The target is bS16, a protein of the small subunit of the bacterial ribosome. The site in question spans helices, strands and loops, mixing hydrophobic side chains with positively charged ones.

Target sequence: MVKLRMTKTGRNRHMTFRLVAADSRSPRDGRHIELLGHYDPHQKDNARKFSFDRERVEYWLGKGAQPSILVWSLLRKHGINKKTAGETRKKLSGKPA

The starting design, an 89-residue minibinder: SNYYIAVEAFINEEDGSRQFTLLFIDKNGNLLKWAIVDEKDGEVDIYVIDLDGPLSQMGYNEKELEKLKDYMSEDEIEEFLEIIKKLLQ

Modelled complex:
């Protein structure tokens, strides 16, 4: 199963985050399948703090990848909750939490 | 109130360090704010990430935790710190 998650990167005072696709069946050292984007809290333009490859994110969601709560919350804010997210969106929204 | 706090935990088994992500989420699933609590060898750092503002870093002590008032209400701070206290036990 593939998960979409945020991983912390960078040093103190310059912390950033990477959005990644990772295989949950091989979580040995946090290695990932694909880098999908990043979140930079230091970016002065608030609209550009979260940047990701929309096509690749939608590809993984369509393949049934499970986003973390954080990732899904951020993706929803950026318009990833339409039918274009396909089968994965139906799985995520099928039953109330 | 109009939100709940979700917790995601990650534990690095190689060095025993822990990272907790706390998410303030409204009843519709919208993220209101989020924070990260890093713990290693008893040292704790808290990062509050404002969706429309800067990241703030603070240590886990009374003086530095005063910074939370810039990002959270008093009721939110009490709930936030209660959860952190339990996670760090």
């Amino acid at each position: 199963m593939v998960k979409l998650r945020m991983t912390k990167t960078g040093r103190n005072r310059h912390m950033t985050f990477r959005l990644v696709a990772a295989d949950s069946r091989s979580p040995r050292d946090g290695r990932h399948i694909e880098l999908l984007g990043h979140y930079d809290p230091h970016q002065k333009d608030n609209a550009r703090k979260f940047s990701f490859d929309r096509e690749r994110v939608e590809y993984w969601l369509g393949k049934g990848a499970q986003p973390s709560i954080l990732v899904w919350s951020l993706l929803r804010k950026h318009g990833i909750n339409k039918k274009t997210a396909g089968e994965t969106r139906k799985k995520l929204s099928g039953k109330p939490a | 109130s109009n939100y709940y706090i979700a917790v995601e935990a990650f534990i690095n088994e190689e060095d025993g360090s822990r990272q907790f992500t706390l998410l303030f989420i409204d009843k519709n699933g919208n993220l209101l704010k989020w924070a990260i609590v890093d713990e290693k060898d008893g040292e704790v750092d808290i990062y509050v990430i404002d969706l429309d503002g800067p990241l703030s870093q603070m240590g886990y002590n009374e003086k530095e935790l005063e910074k939370l008032k810039d990002y959270m209400s008093e009721d939110e701070i009490e709930e936030f710190l209660e959860i952190i206290k339990k996670l760090l036990q």

All structures and changes in binding described here are predictions, not measurements. Each trial mutates the reference, meaning the best binder so far, and is compared with it.

## Trial 1: Position 50

Q: Binder loop residue D50 grazes target Y39 and K49. Should I expect D50->P to boost binding?

A: Yes, a boost is predicted, and this becomes the reference. Proline only brushes target K49, and binder L55 loses target M15. The contacts don't explain the gain, though proline may steady the loop.

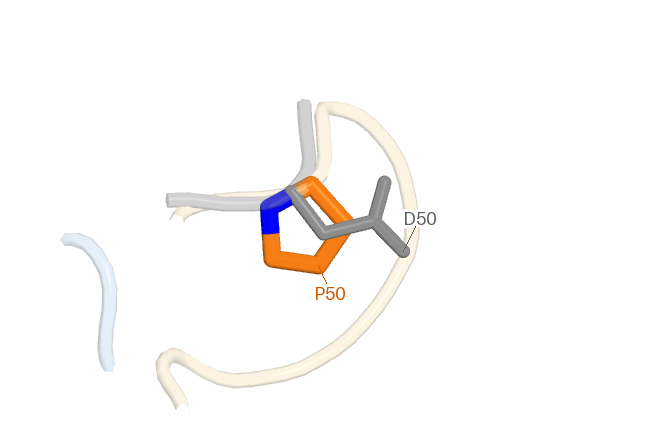
D50->P, with the old side chain gray and the new one orange; target residues, blue elsewhere, are too distant to appear. These views use one predicted model apiece and draw its polar contacts as dashes; the text counts only contacts that most of the models share.

## Trial 2: Positions 34 and 47

Q: Binder W34, on strand 3, rests against target F17, Y39 and L70. Binder Y47, on strand 4, hydrogen-bonds to target N12 and touches M15. What do W34->Y and Y47->M do to binding?

A: Predicted binding is greatly reduced. No reliable pose emerges, and neither mutation can be singled out.

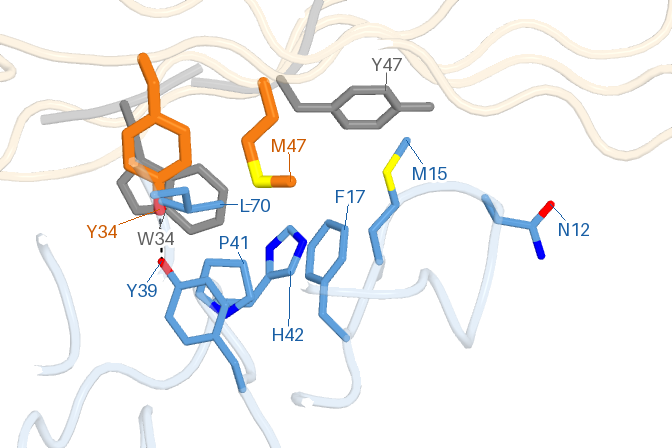
W34->Y and Y47->M, with target N12, M15, F17, Y39 and L70.

## Trial 3: Position 34

Q: Binder W34 sits on target F17, Y39 and L70. Is the W34->F variant a weaker or stronger partner?

A: Apparently neither, by prediction, so tryptophan stays. Phenylalanine loses target F17 but keeps Y39 and L70, suggesting that a smaller aromatic ring covers enough of this patch.

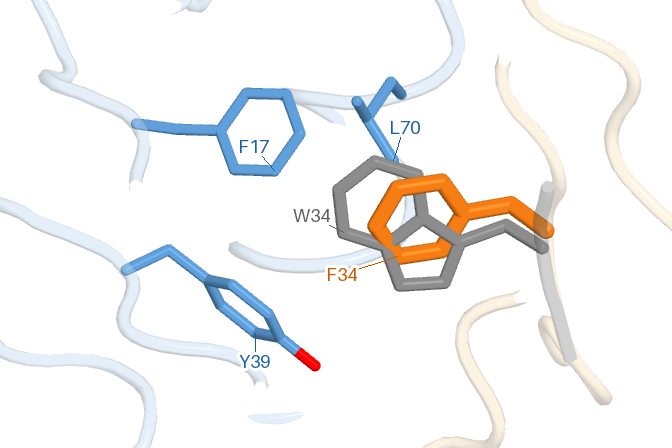
W34->F beside target F17, Y39 and L70.

## Trial 4: Positions 31 and 34

Q: Binder loop residue L31 lies against target S73 and L74, while binder W34 covers target F17, Y39 and L70. Can L31->F with W34->F be regarded as beneficial?

A: No, the pair is predicted to be detrimental. Binder F31 adds target L70 and K77, but binder N28 and G29 lose their backbone hydrogen bonds to target R76. Since W34->F alone is neutral, the bulkier F31 probably displaces its loop.

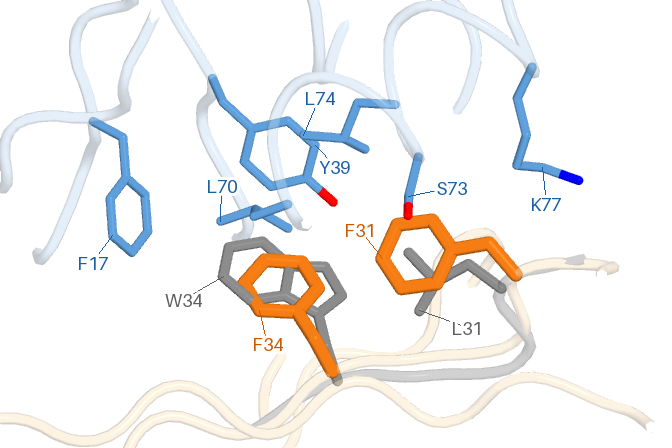
L31->F and W34->F, with target F17, Y39, L70, S73, L74 and K77.

## Trial 5: Positions 6 and 25

Q: Binder A6, on strand 1, touches target I69, and binder I25, on strand 2, skims target I69 and S73. Should I expect A6->Q with I25->W to boost binding?

A: No, expect a decline. The larger residues gain no contacts, while the binder's nearby loop loses its hold on target L74 and R76. Crowding from either mutation could be responsible.

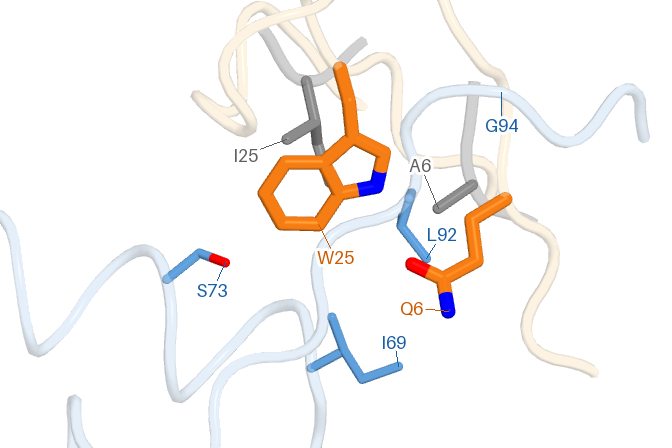
A6->Q and I25->W, with target I69 and S73.

## Trial 6: Position 23

Q: Binder L23, on strand 2, nestles against target I69 and L70. What is the consequence of L23->W?

A: Sharply reduced binding is predicted, with no dependable pose. Tryptophan is probably too large for the space beside the target helix.

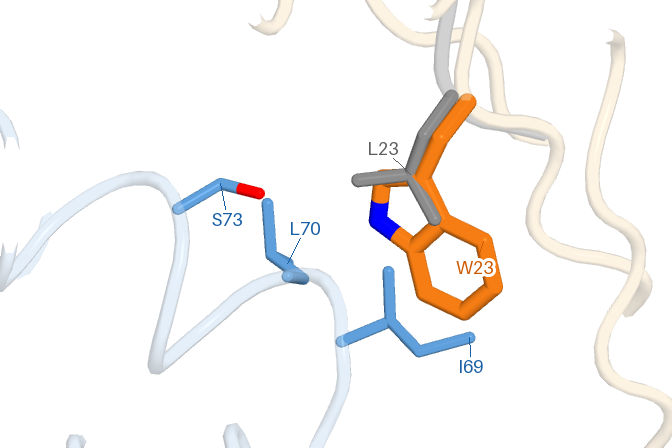
L23->W beside target I69, L70 and S73.

## Trial 7: Position 79

Q: Binder E79, in helix 2, makes no lasting target contact. Does E79->P make a weaker or stronger partner?

A: Neither, according to the prediction, and it is not kept. Proline makes no lasting contact either, which likely explains the indifference.

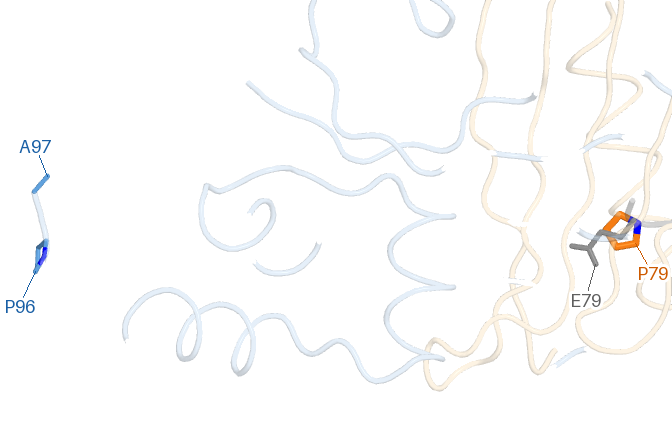
E79->P, with target P96 and A97.

## Trial 8: Position 19

Q: Binder Q19, on strand 2, just reaches target K8. Is Q19->E beneficial for engaging the target?

A: Yes, a benefit is predicted, and the mutation joins the reference. Glutamate forms a salt bridge with target K8. It is about the size of glutamine, so the added negative charge is the likely cause.

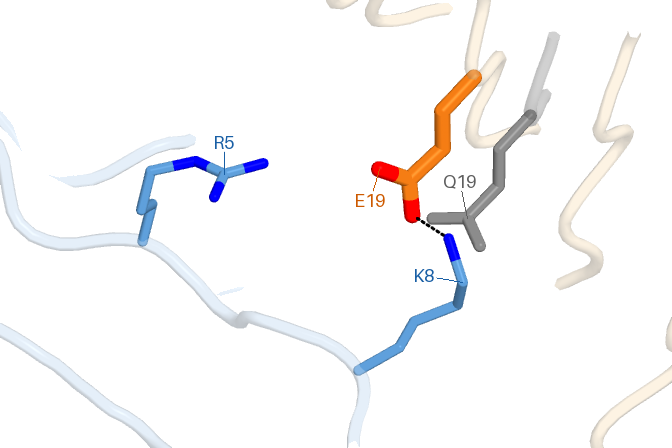
Q19->E beside target R5 and K8.

## Trial 9: Position 4

Q: Binder Y4, on strand 1, brushes target L92 and K95. Should I expect Y4->F to boost binding?

A: No, expect no change, and the reference stands. Phenylalanine has no persistent target contact, suggesting that tyrosine's glancing ones matter little.

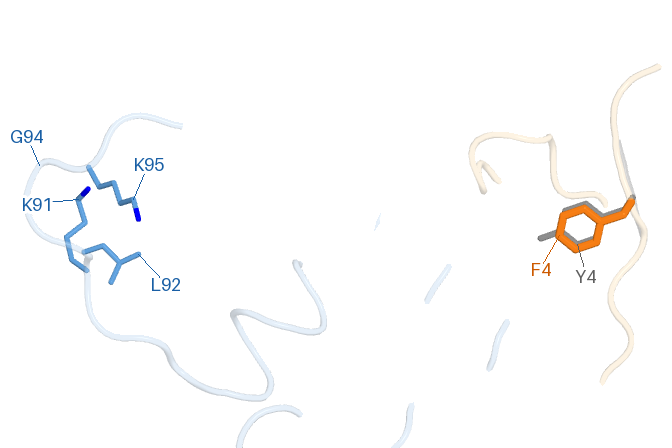
Y4->F, with target K91, L92, G94 and K95.

## Trial 10: Positions 49 and 57

Q: Binder I49, on strand 4, lightly touches target Y39 and P41, and binder Q57, on strand 5, grazes target N12 and R13. How do I49->W and Q57->N affect binding?

A: Predicted binding falls steeply. Binder W49 presses on target F17 and P41, while binder N57 has no steady partner. Packing on target L74 and a hydrogen bond to N46 disappear. Tryptophan may wedge the surfaces apart, but its effect is not isolated.

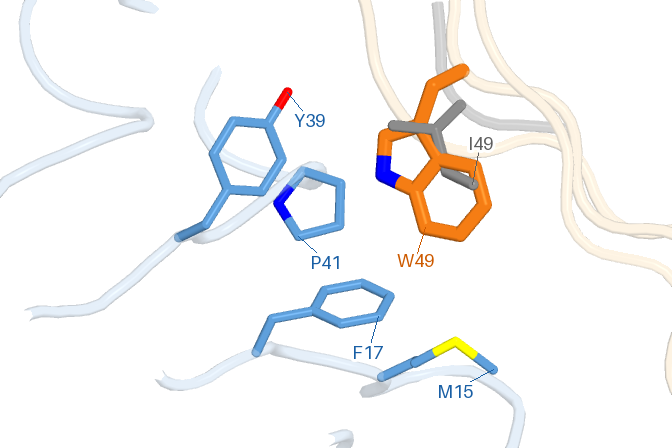
I49->W among target M15, F17, Y39 and P41.

## Trial 11: Positions 34 and 54

Q: Binder W34 now contacts target Y39, L70 and L74, and binder loop residue P54 skims target P41. Is the variant with W34->F and P54->E a weaker or stronger partner?

A: Weaker, the prediction suggests. Binder E54 gains a salt bridge to target K44, but binder F34 loses target L74 and the pose shifts. Given the earlier tolerance of W34->F, losing proline's rigidity is the likelier cause.

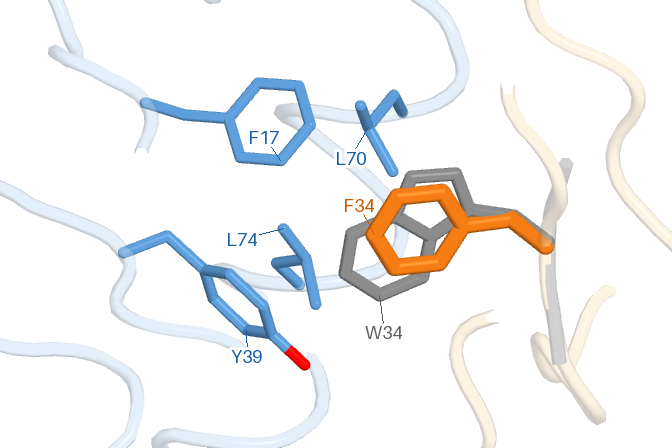
W34->F, with target F17, Y39, L70 and L74.

## Trial 12: Positions 10 and 25

Q: Binder F10, on strand 1, grazes target R5, and binder I25 only skims target I69 and S73. Can F10->D with I25->F be considered beneficial?

A: Yes, the pair is predicted to help, and both enter the reference. Binder D10 forms a salt bridge with target R5, and meets R28 through packing and a backbone hydrogen bond. Binder F25 settles onto target I69 and S73.

Binder N12 and S17 also engage the target loop at R28 and D29, although contacts with target N46, L74 and R76 are lost. Charge pairing and fuller packing may both contribute, and their shares cannot be separated.

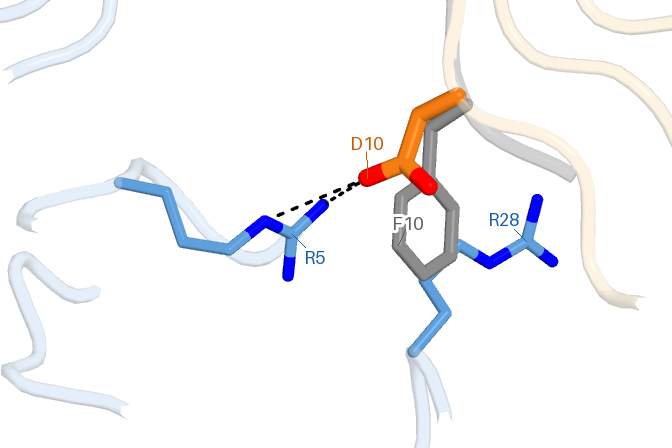
F10->D beside target R5 and R28.

## Trial 13: Position 34

Q: In this reference, binder W34 lies on target F17, Y39 and L70. Should I expect W34->D to boost binding?

A: No, expect a large decline, with no trustworthy pose. A small, charged side chain is presumably a poor match for this hydrophobic patch.

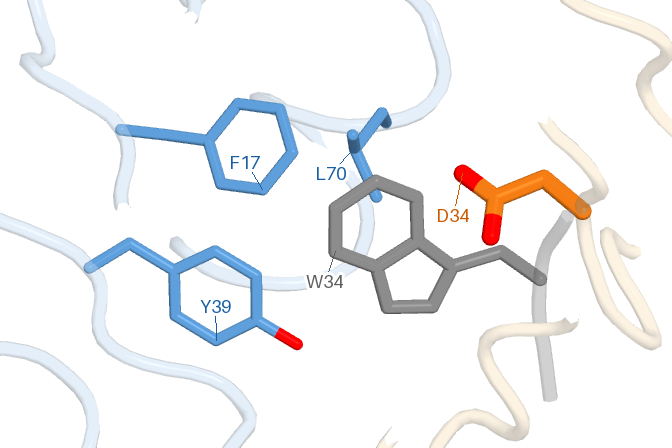
W34->D, with target F17, Y39 and L70.

## Trial 14: Positions 8 and 34

Q: Binder E8, on strand 1, touches target S68 and I69 and hydrogen-bonds to the backbone of I69 and L70. Binder W34 covers target F17, Y39 and L70. What follows from E8->F with W34->I?

A: Much weaker binding is predicted, and the pose is uncertain. Phenylalanine cannot make glutamate's hydrogen bonds, and isoleucine lacks an aromatic face, so either could hurt.

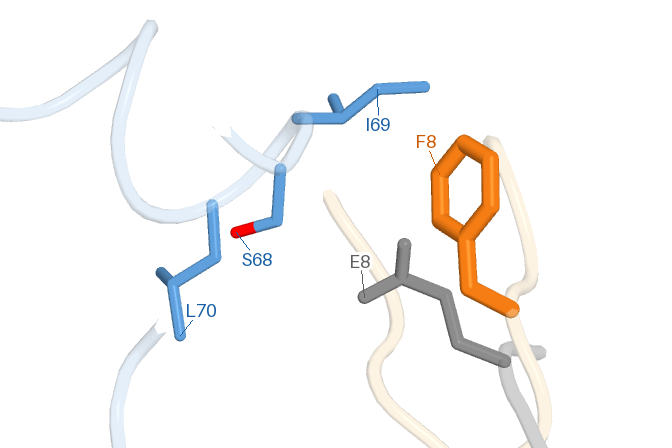
E8->F, with target S68, I69 and L70.

## Trial 15: Positions 31 and 55

Q: In the binder's loops, L31 contacts target S73, and L55 rests on target F17 and P41. Do L31->T and L55->E make a weaker or stronger partner?

A: Far weaker, as modelled. Binder T31 hydrogen-bonds to target S73, while binder E55 touches target P41 and H42 but leaves F17. Contacts with target R28, D29 and L70 also drop away. The polar replacements probably give up useful hydrophobic packing, though neither is tested alone.

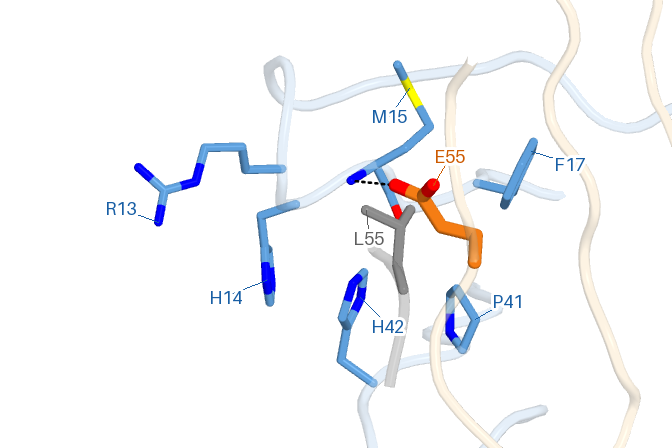
L55->E near target M15, F17, P41 and H42.

## Trial 16: Position 34

Q: Binder W34 spans target F17, Y39 and L70. Is W34->I beneficial on its own?

A: No, it is predicted to be highly detrimental. Isoleucine scarcely reaches target Y39 and L70, and binder T21 loses target L70. Hydrophobicity alone seems insufficient without a ring's reach and flat face. This mutation could also account for trial 14.

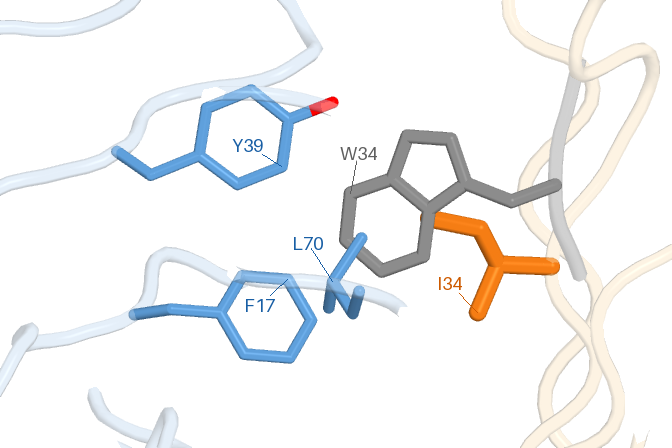
W34->I beside target F17, Y39 and L70.

## Trial 17: Position 34

Q: With binder W34 on target F17, Y39 and L70, should I expect W34->F to boost binding in the current reference?

A: No, expect no change, so tryptophan remains. Phenylalanine again holds target Y39 and L70, supporting the idea that an aromatic ring is what counts.

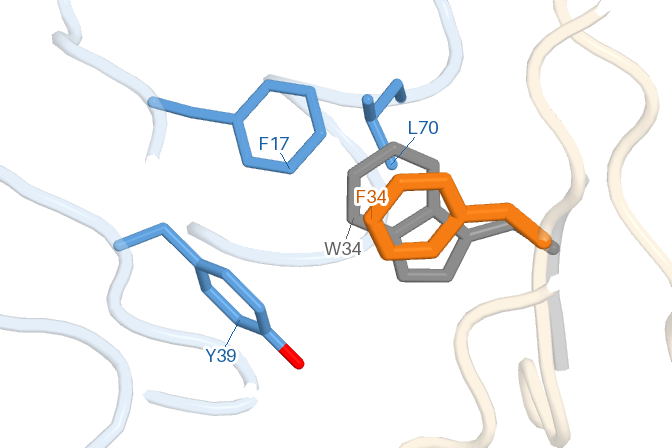
W34->F among target F17, Y39 and L70.

## Trial 18: Position 12

Q: Binder N12, on strand 1, leans on target R28 and hydrogen-bonds to D29. What does N12->D do to binding?

A: Predicted binding is essentially unaltered, and the reference stands. Binder D12 only brushes target P27, R28 and D29, while binder D10 gains a salt bridge to target R28. The loss and gain may cancel.

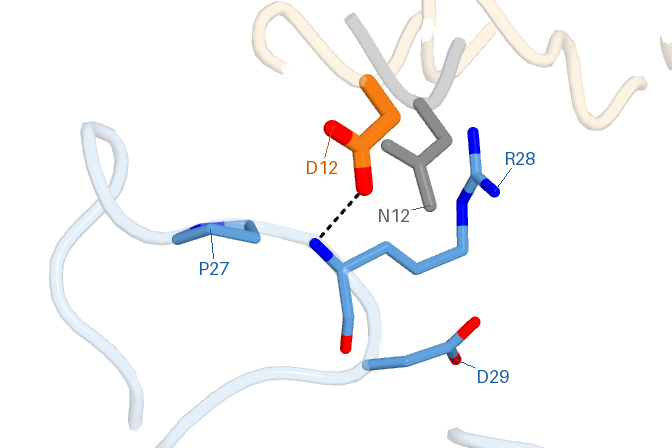
N12->D beside target P27, R28 and D29.

## What the target wants

The best design carries D50->P, Q19->E, F10->D and I25->F. It is predicted to bind far better than the start, with a confidently modelled interface.

Final sequence: SNYYIAVEADINEEDGSREFTLLFFDKNGNLLKWAIVDEKDGEVDIYVIPLDGPLSQMGYNEKELEKLKDYMSEDEIEEFLEIIKKLLQ

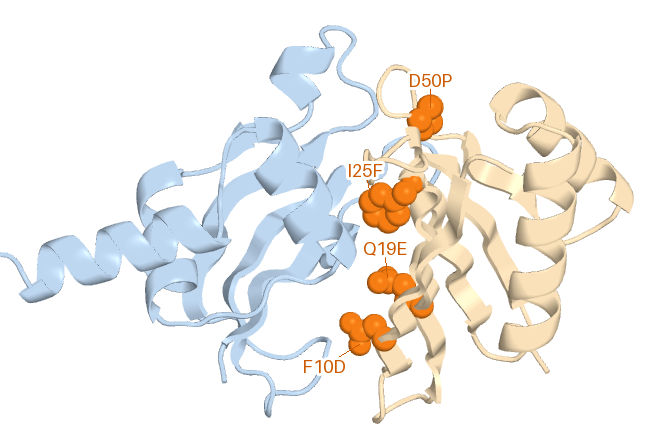
The final complex, with the target pale blue, the binder pale orange and side chains that differ from the start as orange spheres.

The predictions favor a hydrophobic core built around tryptophan or phenylalanine at binder position 34, facing the target's F17, Y39 and L70 patch. Binder T21, L23, F25 and L31 line the target helix at I69, L70 and S73, while binder L55 covers target F17 and P41.

Beside that core, they favor acidic side chains facing target R5 and K8, supplied by binder D10, E19 and D38. Binder E8 hydrogen-bonds to the target backbone, though its contribution is never isolated. Proline is favored at binder position 50, perhaps for loop shape.

The predictions argue against aspartate or isoleucine at binder position 34 and tryptophan at 23. Paired mutations also suggest caution with extra bulk at 31 or 49, replacing proline 54, or making leucines 31 and 55 polar. A new contact is worth judging by what it costs across the rest of the interface.